Designing a minibinder for a Nocardioides nitrate/nitrite sensor protein

The target, a Nocardioides nitrate/nitrite sensor protein or possibly one domain of it: MRTQAGSSESLGAAIAALARHLSDVSGMPIAVTADERTSRLRHEVEAELLRIAQEAMNNAVRHSKASVIDVHCRVHAPSAEIVVTDDGRGLQPARRDSHGLSIMRERAALIGGVLEVGPGEGGGTRVSVRVGDSSRLPTDLPSAPPTPKDRIDA

The starting binder, a 69-residue miniprotein: MSPRERHIRQFNRALRPIRRRPEFRRQADALERQYERLFKKGRGSVQRTFDMPDGSRHLVAIAARPLPQ

Backbone model:
């Protein structure tokens, strides 16, 4: 188990370093963008997010037949989102229940986040993980004075 | 669209918030020139961080070997 997120390096920078390494060894082009405020996530949250990003990029490199991989990282502590998208052949049926996807979901749950996997723009796969916003209670719970909640799935 | 063109479009989309700001124009142009050299050299990486007026930081990084057409 190896994480590179530390106090001096932002999560986005750590992801970019992983992407550089994966691209060097695989030849796969990987672009990373990050939008990060100065407040940091807790260290264990960053570590788990970095592991999820690493696994998602590895999957895209190994299985997608993509020509490019795009990673976006947004850290607006305490919330964050990482999205890994490729332009490859998409999530194959045999991989929907893969061990790698199950582990990523479990890691997301450990930090109170949600992992989503689906079709990407351009025909490939999109993997996203979002972690909560402790500065704001879950939106479906007292988002305003107590009122009935009725939310259409977005 | 070719895979290369898609990658360039994704790079340009990532730079869009930066390019809209006159104070970053030179830096964005420099990063784009470095990005273009990446294709010419066959492999490499470029990375730059921009400090946004709202206190956030925007990172753009490309690690690539340009794929043959």
């Amino acid at each position: 188990m190896r994480t590179q997120a530390g106090s001096s390096e932002s999560l986005g920078a750590a992801i970019a370093a992983l992407a550089r390494h994966l691209s060097d060894v695989s030849g796969m082009p990987i672009a990373v963008t990050a939008d990060e405020r100065t407040s940091r996530l807790r260290h264990e949250v960053e570590a788990e997010l970095l592991r999820i990003a690493q696994e998602a990029m590895n999957n895209a490199v190994r299985h997608s037949k993509a020509s490019v991989i795009d990673v976006h990282c947004r850290v607006h502590a305490p919330s964050a989102e990482i999205v890994v998208t490729d332009d490859g052949r998409g999530l194959q049926p045999a991989r929907r229940d893969s061990h790698g996807l199950s582990i990523m979901r479990e890691r997301a749950a450990l930090i109170g986040g949600v992992l989503e996997v689906g079709p990407g723009e351009g025909g490939g796969t999109r993997v996203s993980v979002r972690v909560g916003d402790s500065s704001r209670l879950p939106t479906d719970l007292p988002s305003a004075p107590p009122t009935p909640k009725d939310r259409i799935d977005a | 669209m070719s895979p290369r063109e898609r990658h360039i479009r994704q790079f340009n989309r990532a730079l869009r918030p930066i390019r809209r700001r006159p104070e970053f124009r030179r830096q964005a142009d420099a990063l784009e020139r470095q990005y273009e050299r990446l294709f010419k050299k066959g492999r490499g990486s470029v990375q730059r961080t921009f400090d946004m007026p709202d206190g956030s930081r925007h990172l753009v990084a490309i690690a690539a070997r340009p794929l043959p057409q």

The target's site comprises a helix bearing Ala13, Arg20 and Ser23, a strand from Ile30 to Glu36, and a neighboring patch including Ser67, Val68, Asp70, Asp87 and Glu121. The binder's second strand pairs with that target strand, while its first helix lies over the patch. All structures and binding outcomes here are computed predictions, not experimental measurements. Each round makes one swap in the baseline, the best design up to that point.

Problem: What does valine in place of Ala14 do in the binder's first helix?

Solution: The calculation strongly disfavors it. Either side chain rests against target Thr33, but binder Leu59 now loses touch with target Val32. Branched valine may fit less comfortably, and it generally suits helices less than alanine does.

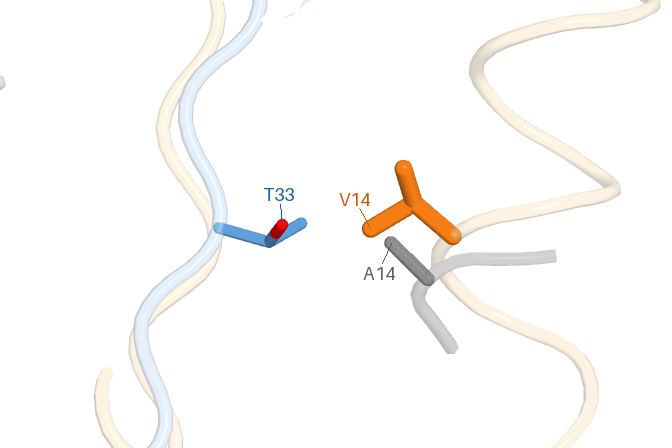
Valine (new, orange) in place of Ala14 (old, gray), with target Thr33 (blue). Here and below, any dashes link polar atoms that lie close in one sampled model; the text goes by what most predictions agree on, which may be fewer bonds.

Problem: How does tryptophan in place of Leu59, on the binder's second strand, fare?

Solution: It gives a much poorer predicted binder. Leucine nestles against target Ala13 and Val32. Tryptophan keeps Ala13 and the backbone bond to target Ala34, and reaches target Gly12, but gives up Val32. The binder shifts and loses contacts elsewhere, suggesting the ring is too large.

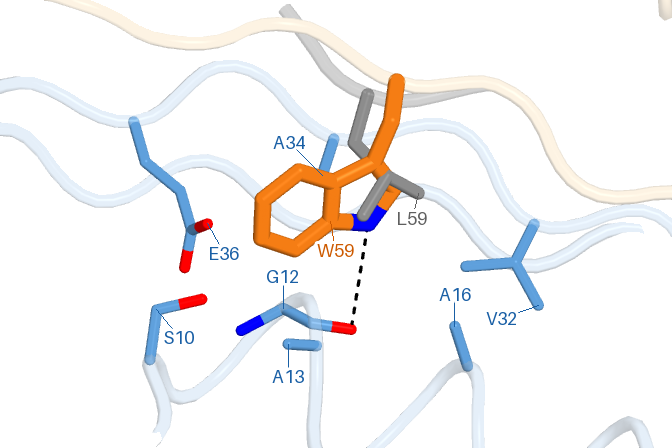
Tryptophan in place of Leu59, with target Gly12, Ala13, Val32 and Ala34.

Problem: What follows from isoleucine in place of Ala64, in a binder loop?

Solution: This is predicted to destabilize the complex greatly. Both residues only graze target Ser23 and Pro29, so the bulk adds little. Meanwhile, binder Arg13 loses its salt bridge to target Asp70, and binder Ser45 leaves target Arg20.

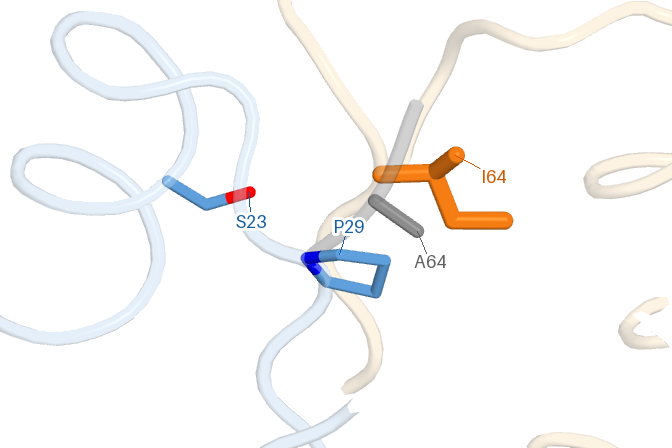
Isoleucine in place of Ala64, with target Ser23 and Pro29.

Problem: How does the binder's second strand take proline in place of Ile62?

Solution: The swap is disfavored by the calculation. Contact with target Ala31 dwindles, and binder Ala63, despite some new packing, loses its backbone hydrogen bonds to target Ser23 and Ile30. Proline's constrained backbone probably distorts the strand.

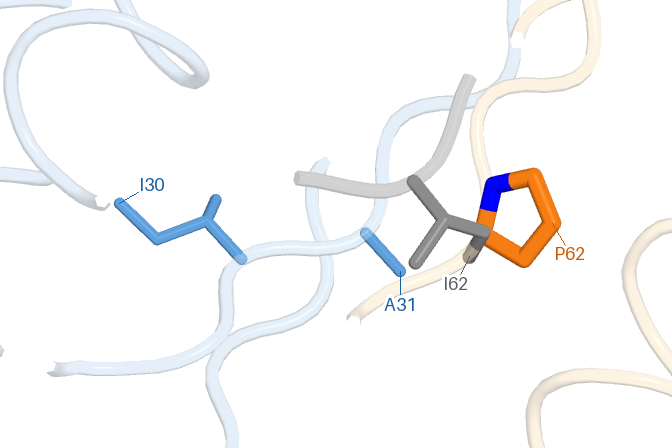
Proline in place of Ile62, with target Ile30 and Ala31.

Problem: What about methionine in place of Arg57, on the same binder strand?

Solution: The result is a poorer predicted binder. The backbone bond to target Glu36 survives, and binder His7 gains a hydrogen bond to target Ser67's backbone. The contacts do not explain the decline, though arginine's positive charge may suit this acidic neighborhood.

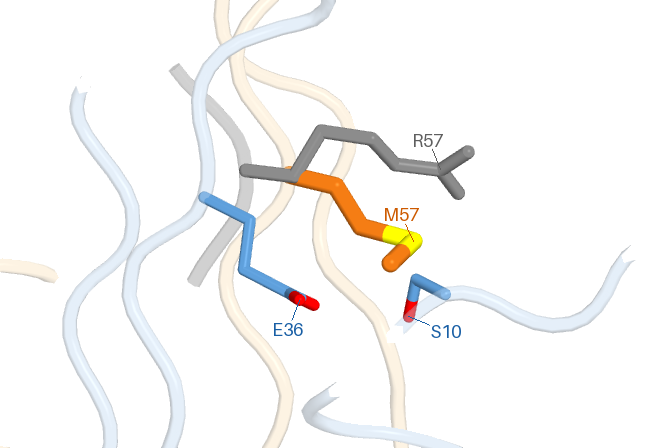
Methionine in place of Arg57, with target Ser10 and Glu36.

Problem: What does tyrosine in place of Phe39 do in the binder's second helix?

Solution: The calculation favors it, and it joins the baseline. Neither ring touches the target consistently in this comparison. Binder Arg6 gains packing and a hydrogen bond with target Ser67, while binder Gln10 loses packing against target Asp70. The added hydroxyl may act indirectly.

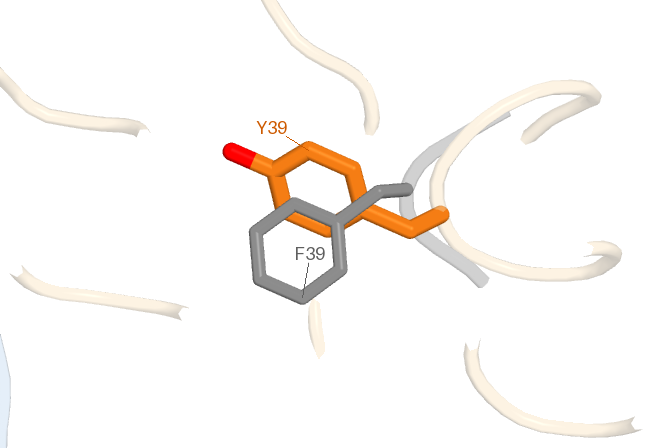
Tyrosine in place of Phe39, with no target residue near enough to draw.

Problem: How does phenylalanine in place of Gln10, in the binder's first helix, compare?

Solution: It is predicted to destabilize the complex. In this baseline, glutamine lies against target Ala31 and Val68 and hydrogen-bonds to target Asp70 and the backbone of target Ile69. The ring cannot make those bonds and keeps only Val68. Binder Leu59 also leaves target Val32.

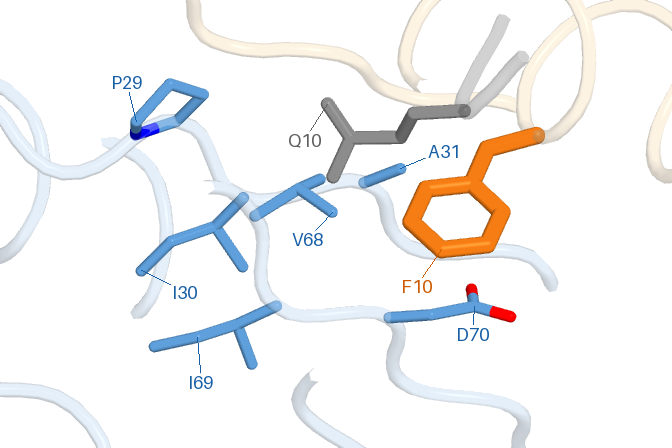
Phenylalanine in place of Gln10, with target Ala31, Val68, Ile69 and Asp70.

Problem: With Tyr39 now in the binder, what does valine in place of Ala14 do?

Solution: Again the calculation disfavors it, though less heavily. Alanine here merely brushes target Ala31 and Thr33, whereas valine sits firmly against Thr33. Closer contact evidently does not offset the cost, perhaps valine's poor fit in a helix.

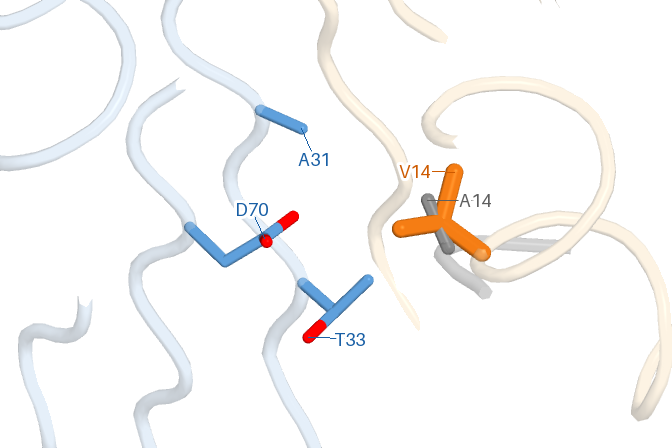
Valine in place of Ala14, with target Ala31, Thr33 and Asp70.

Problem: What happens with alanine in place of Gln10 in the binder?

Solution: A poorer predicted binder results. Of glutamine's target partners only Val68 remains, and binder Leu59 again loses target Val32. Since a small residue suffers too, missing hydrogen bonds seem a likelier cause than crowding.

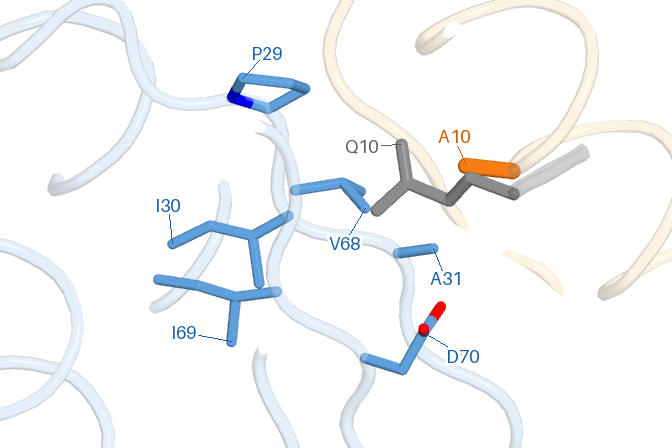
Alanine in place of Gln10, with target Ala31, Val68, Ile69 and Asp70.

Problem: And valine in place of Gln10 in the binder?

Solution: The swap is disfavored by the calculation. Valine touches target Val68 and Asp70 but offers no side-chain hydrogen bonds. Binder Leu59 and Arg65 lose target Val32 and Gly27, respectively. Nonpolar residues of differing sizes all appear unable to replace the amide.

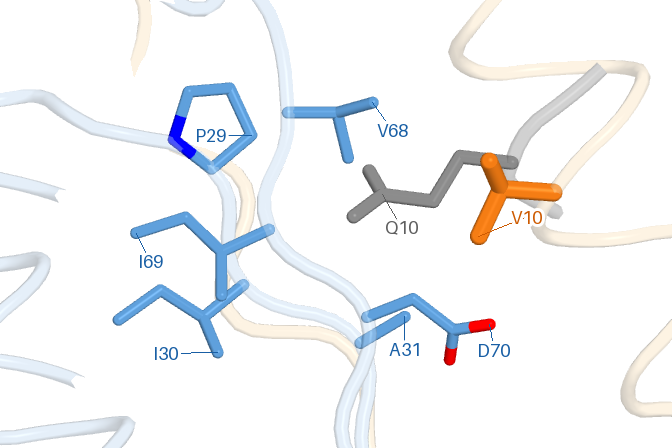
Valine in place of Gln10, with target Ala31, Val68, Ile69 and Asp70.

Problem: What does phenylalanine in place of Gly55 do at the start of the binder's second strand?

Solution: The calculation strongly disfavors it. Glycine only skims target Thr38, and the variant cannot be placed reliably on the target, so its contacts are unknown. The backbone may need a shape that glycine adopts most easily.

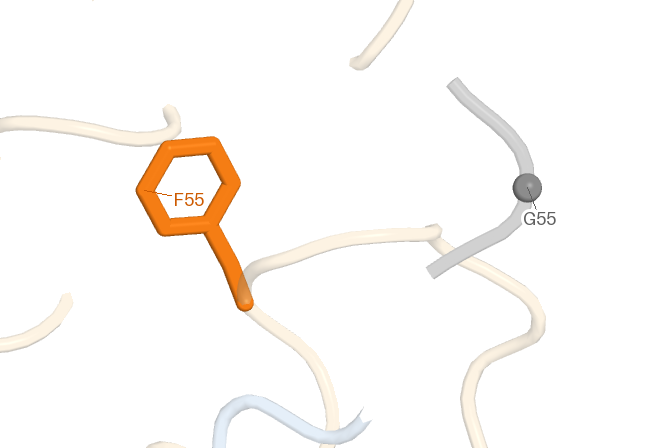
Phenylalanine in place of Gly55, overlaid on the earlier pose, with no target residue near enough to draw.

Problem: How does leucine in place of Arg4, in the binder's first helix, fare?

Solution: It makes a better predicted binder and is carried forward alongside Tyr39. Neither residue holds a lasting target contact. Binder Arg6 trades target Ser67 for Glu121, and binder His7 leaves target Pro29 while gaining packing and a hydrogen bond with target Asp70. Leucine may help the helix settle differently.

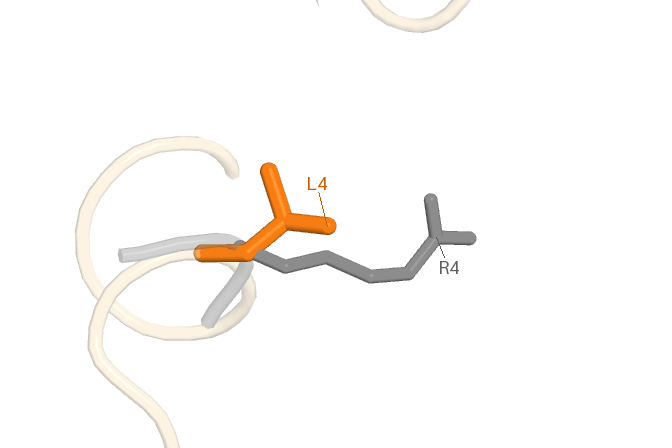
Leucine in place of Arg4, with the old binder overlaid on the new pose and no target residue near enough to draw.

Problem: What comes of arginine in place of His58, on the binder's second strand?

Solution: The complex is predicted to be destabilized. Arginine keeps histidine's contact with target Asp35 and adds a salt bridge, and binder Arg6 reaches target Gly122. However, binder Tyr35 loses its packing against target Val68 and Asp70, which may outweigh these gains.

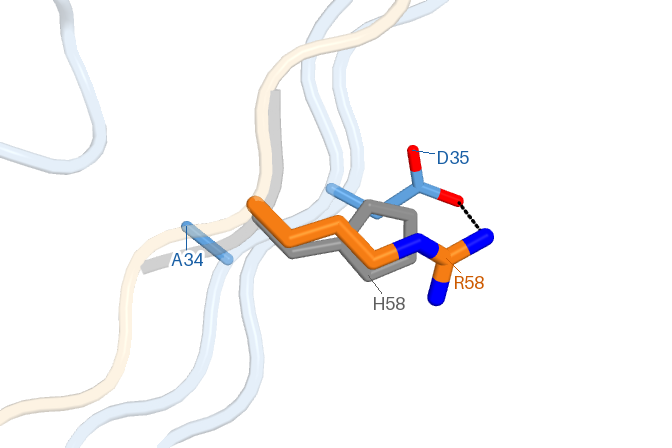
Arginine in place of His58, with target Ala34 and Asp35.

Problem: What does leucine in place of Ile62 do on that binder strand?

Solution: It is a far poorer predicted binder. Leucine meets target Ala31 more fully than isoleucine now does. Yet despite gains elsewhere, binder His7 loses packing with target Asp70 and Asp86, and binder Arg6 leaves target Glu121. Isoleucine, branched next to the backbone, probably supports the strand better than leucine or proline.

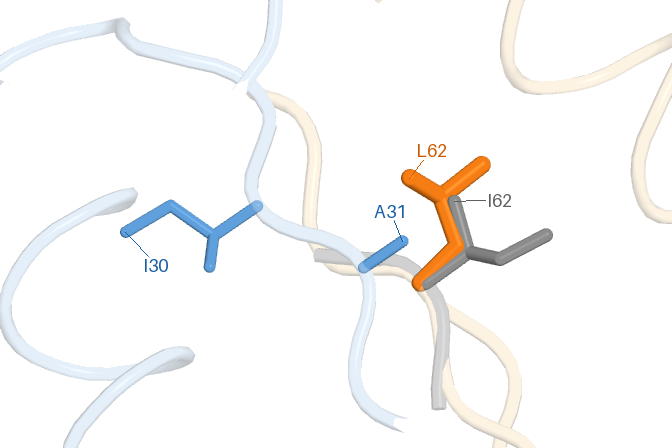
Leucine in place of Ile62, with target Ile30 and Ala31.

Problem: How does asparagine in place of Arg57 in the binder compare?

Solution: The calculation disfavors it. The backbone bond to target Glu36 persists, and binder Ser56 gains contact with target Arg37, while binder Tyr35 loses target Val68. Like methionine, asparagine is uncharged, which fits a possible role for arginine's charge.

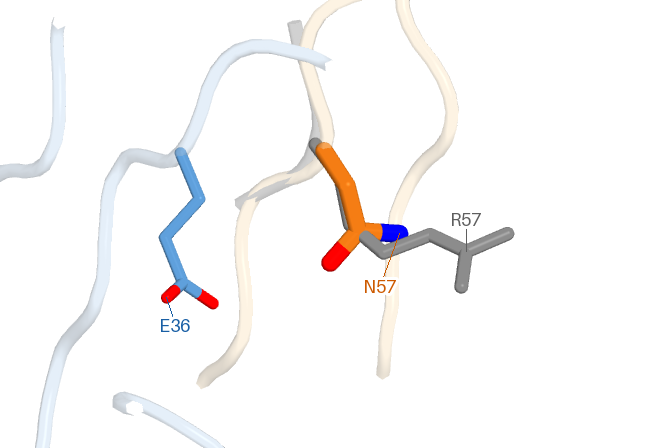
Asparagine in place of Arg57, with target Glu36.

Problem: What is the effect of glycine in place of Ala63, on the binder's second strand?

Solution: It is predicted to destabilize the complex severely. Backbone bonds to target Ser23 and Ile30 remain, but the methyl group's contact with target Arg20 disappears. Binder His7 and Phe11 lose packing too. Glycine probably both leaves a gap and loosens the strand.

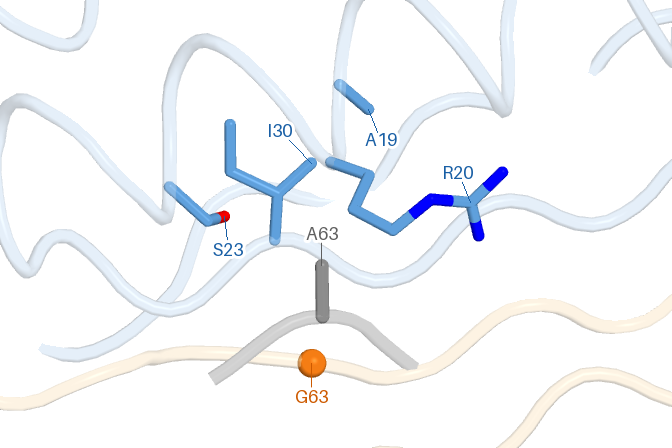
Glycine in place of Ala63, with target Ala19, Arg20, Ser23 and Ile30.

Problem: What does phenylalanine in place of Arg6 do in the binder's first helix?

Solution: Predicted binding is essentially unchanged, and the baseline keeps arginine. The ring retains contact with target Glu121 and adds target Gly122. Gains, such as binder Tyr39 against target Asp87, seem to balance losses, including binder Arg13's salt bridge to target Glu121.

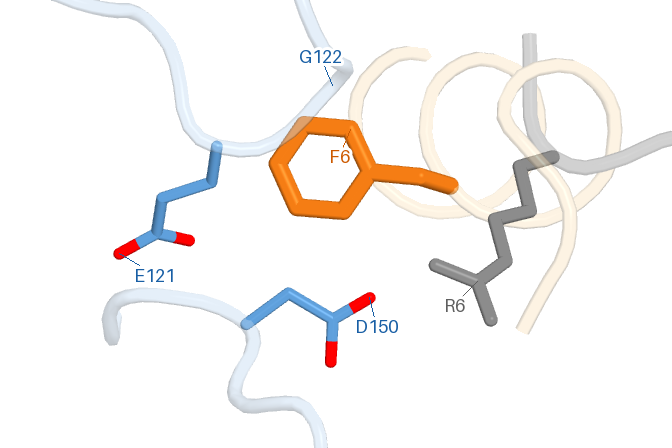
Phenylalanine in place of Arg6, with target Glu121, Gly122 and Asp150.

Problem: How does proline in place of Gly55 in the binder fare?

Solution: The swap is heavily disfavored by the calculation. Proline makes only glancing contact with target Glu36, Arg37 and Thr38, while binder Arg6 and His7 lose packing against the acidic patch. As with phenylalanine, losing glycine's backbone freedom is a plausible cause.

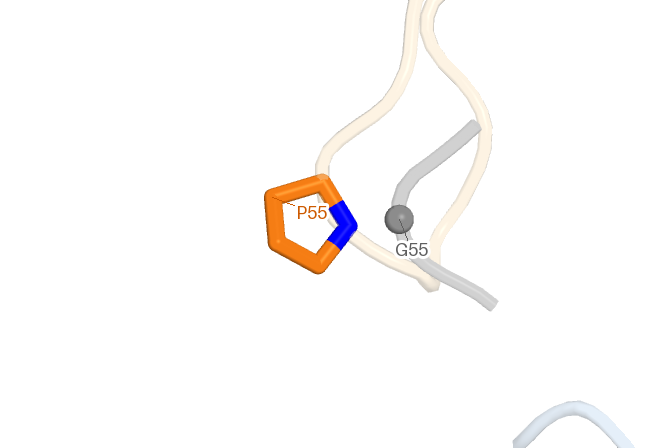
Proline in place of Gly55, with the old binder overlaid on the new pose and no target residue near enough to draw.

The best design overall carries leucine in place of Arg4 and tyrosine in place of Phe39. It is a far better predicted binder than the start, with a confidently modelled interface.

Its sequence: MSPLERHIRQFNRALRPIRRRPEFRRQADALERQYERLYKKGRGSVQRTFDMPDGSRHLVAIAARPLPQ

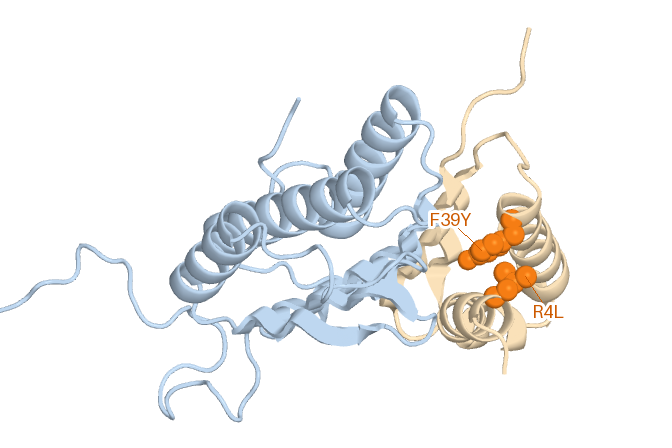
The final complex, with the target pale blue, the binder pale orange and the changed side chains as orange spheres.

Against this target, the predictions favor a strand in which binder Arg57, Leu59, Ala61 and Ala63 make backbone bonds to target Glu36, Ala34, Val32 and Ile30, respectively. Along the binder strand they prefer flexible glycine at 55, arginine at 57, histidine at 58, moderately sized leucine at 59, isoleucine at 62 and alanine's methyl at 63, followed by a small residue at 64.

The binder's helices supply the rest. Its Phe11, Ala14, Tyr35 and Leu38 cover target Pro29, Ala31, Thr33 and Val68. Polar groups meet the acidic patch: binder His7 and Tyr35 bond to target Asp70, binder Arg13 to target Glu121, and binder Tyr39, in the final model, to target Asp87. Binder Gln10 is preferred over the nonpolar residues tried, although it is not among the final model's contacts. Leucine is favored at binder position 4 without steady contact, and position 6 tolerates a ring.

The predictions argue against extra bulk at binder positions 14, 55, 59 and 64, proline in the strand, glycine at 63, and any local gain that costs contacts elsewhere.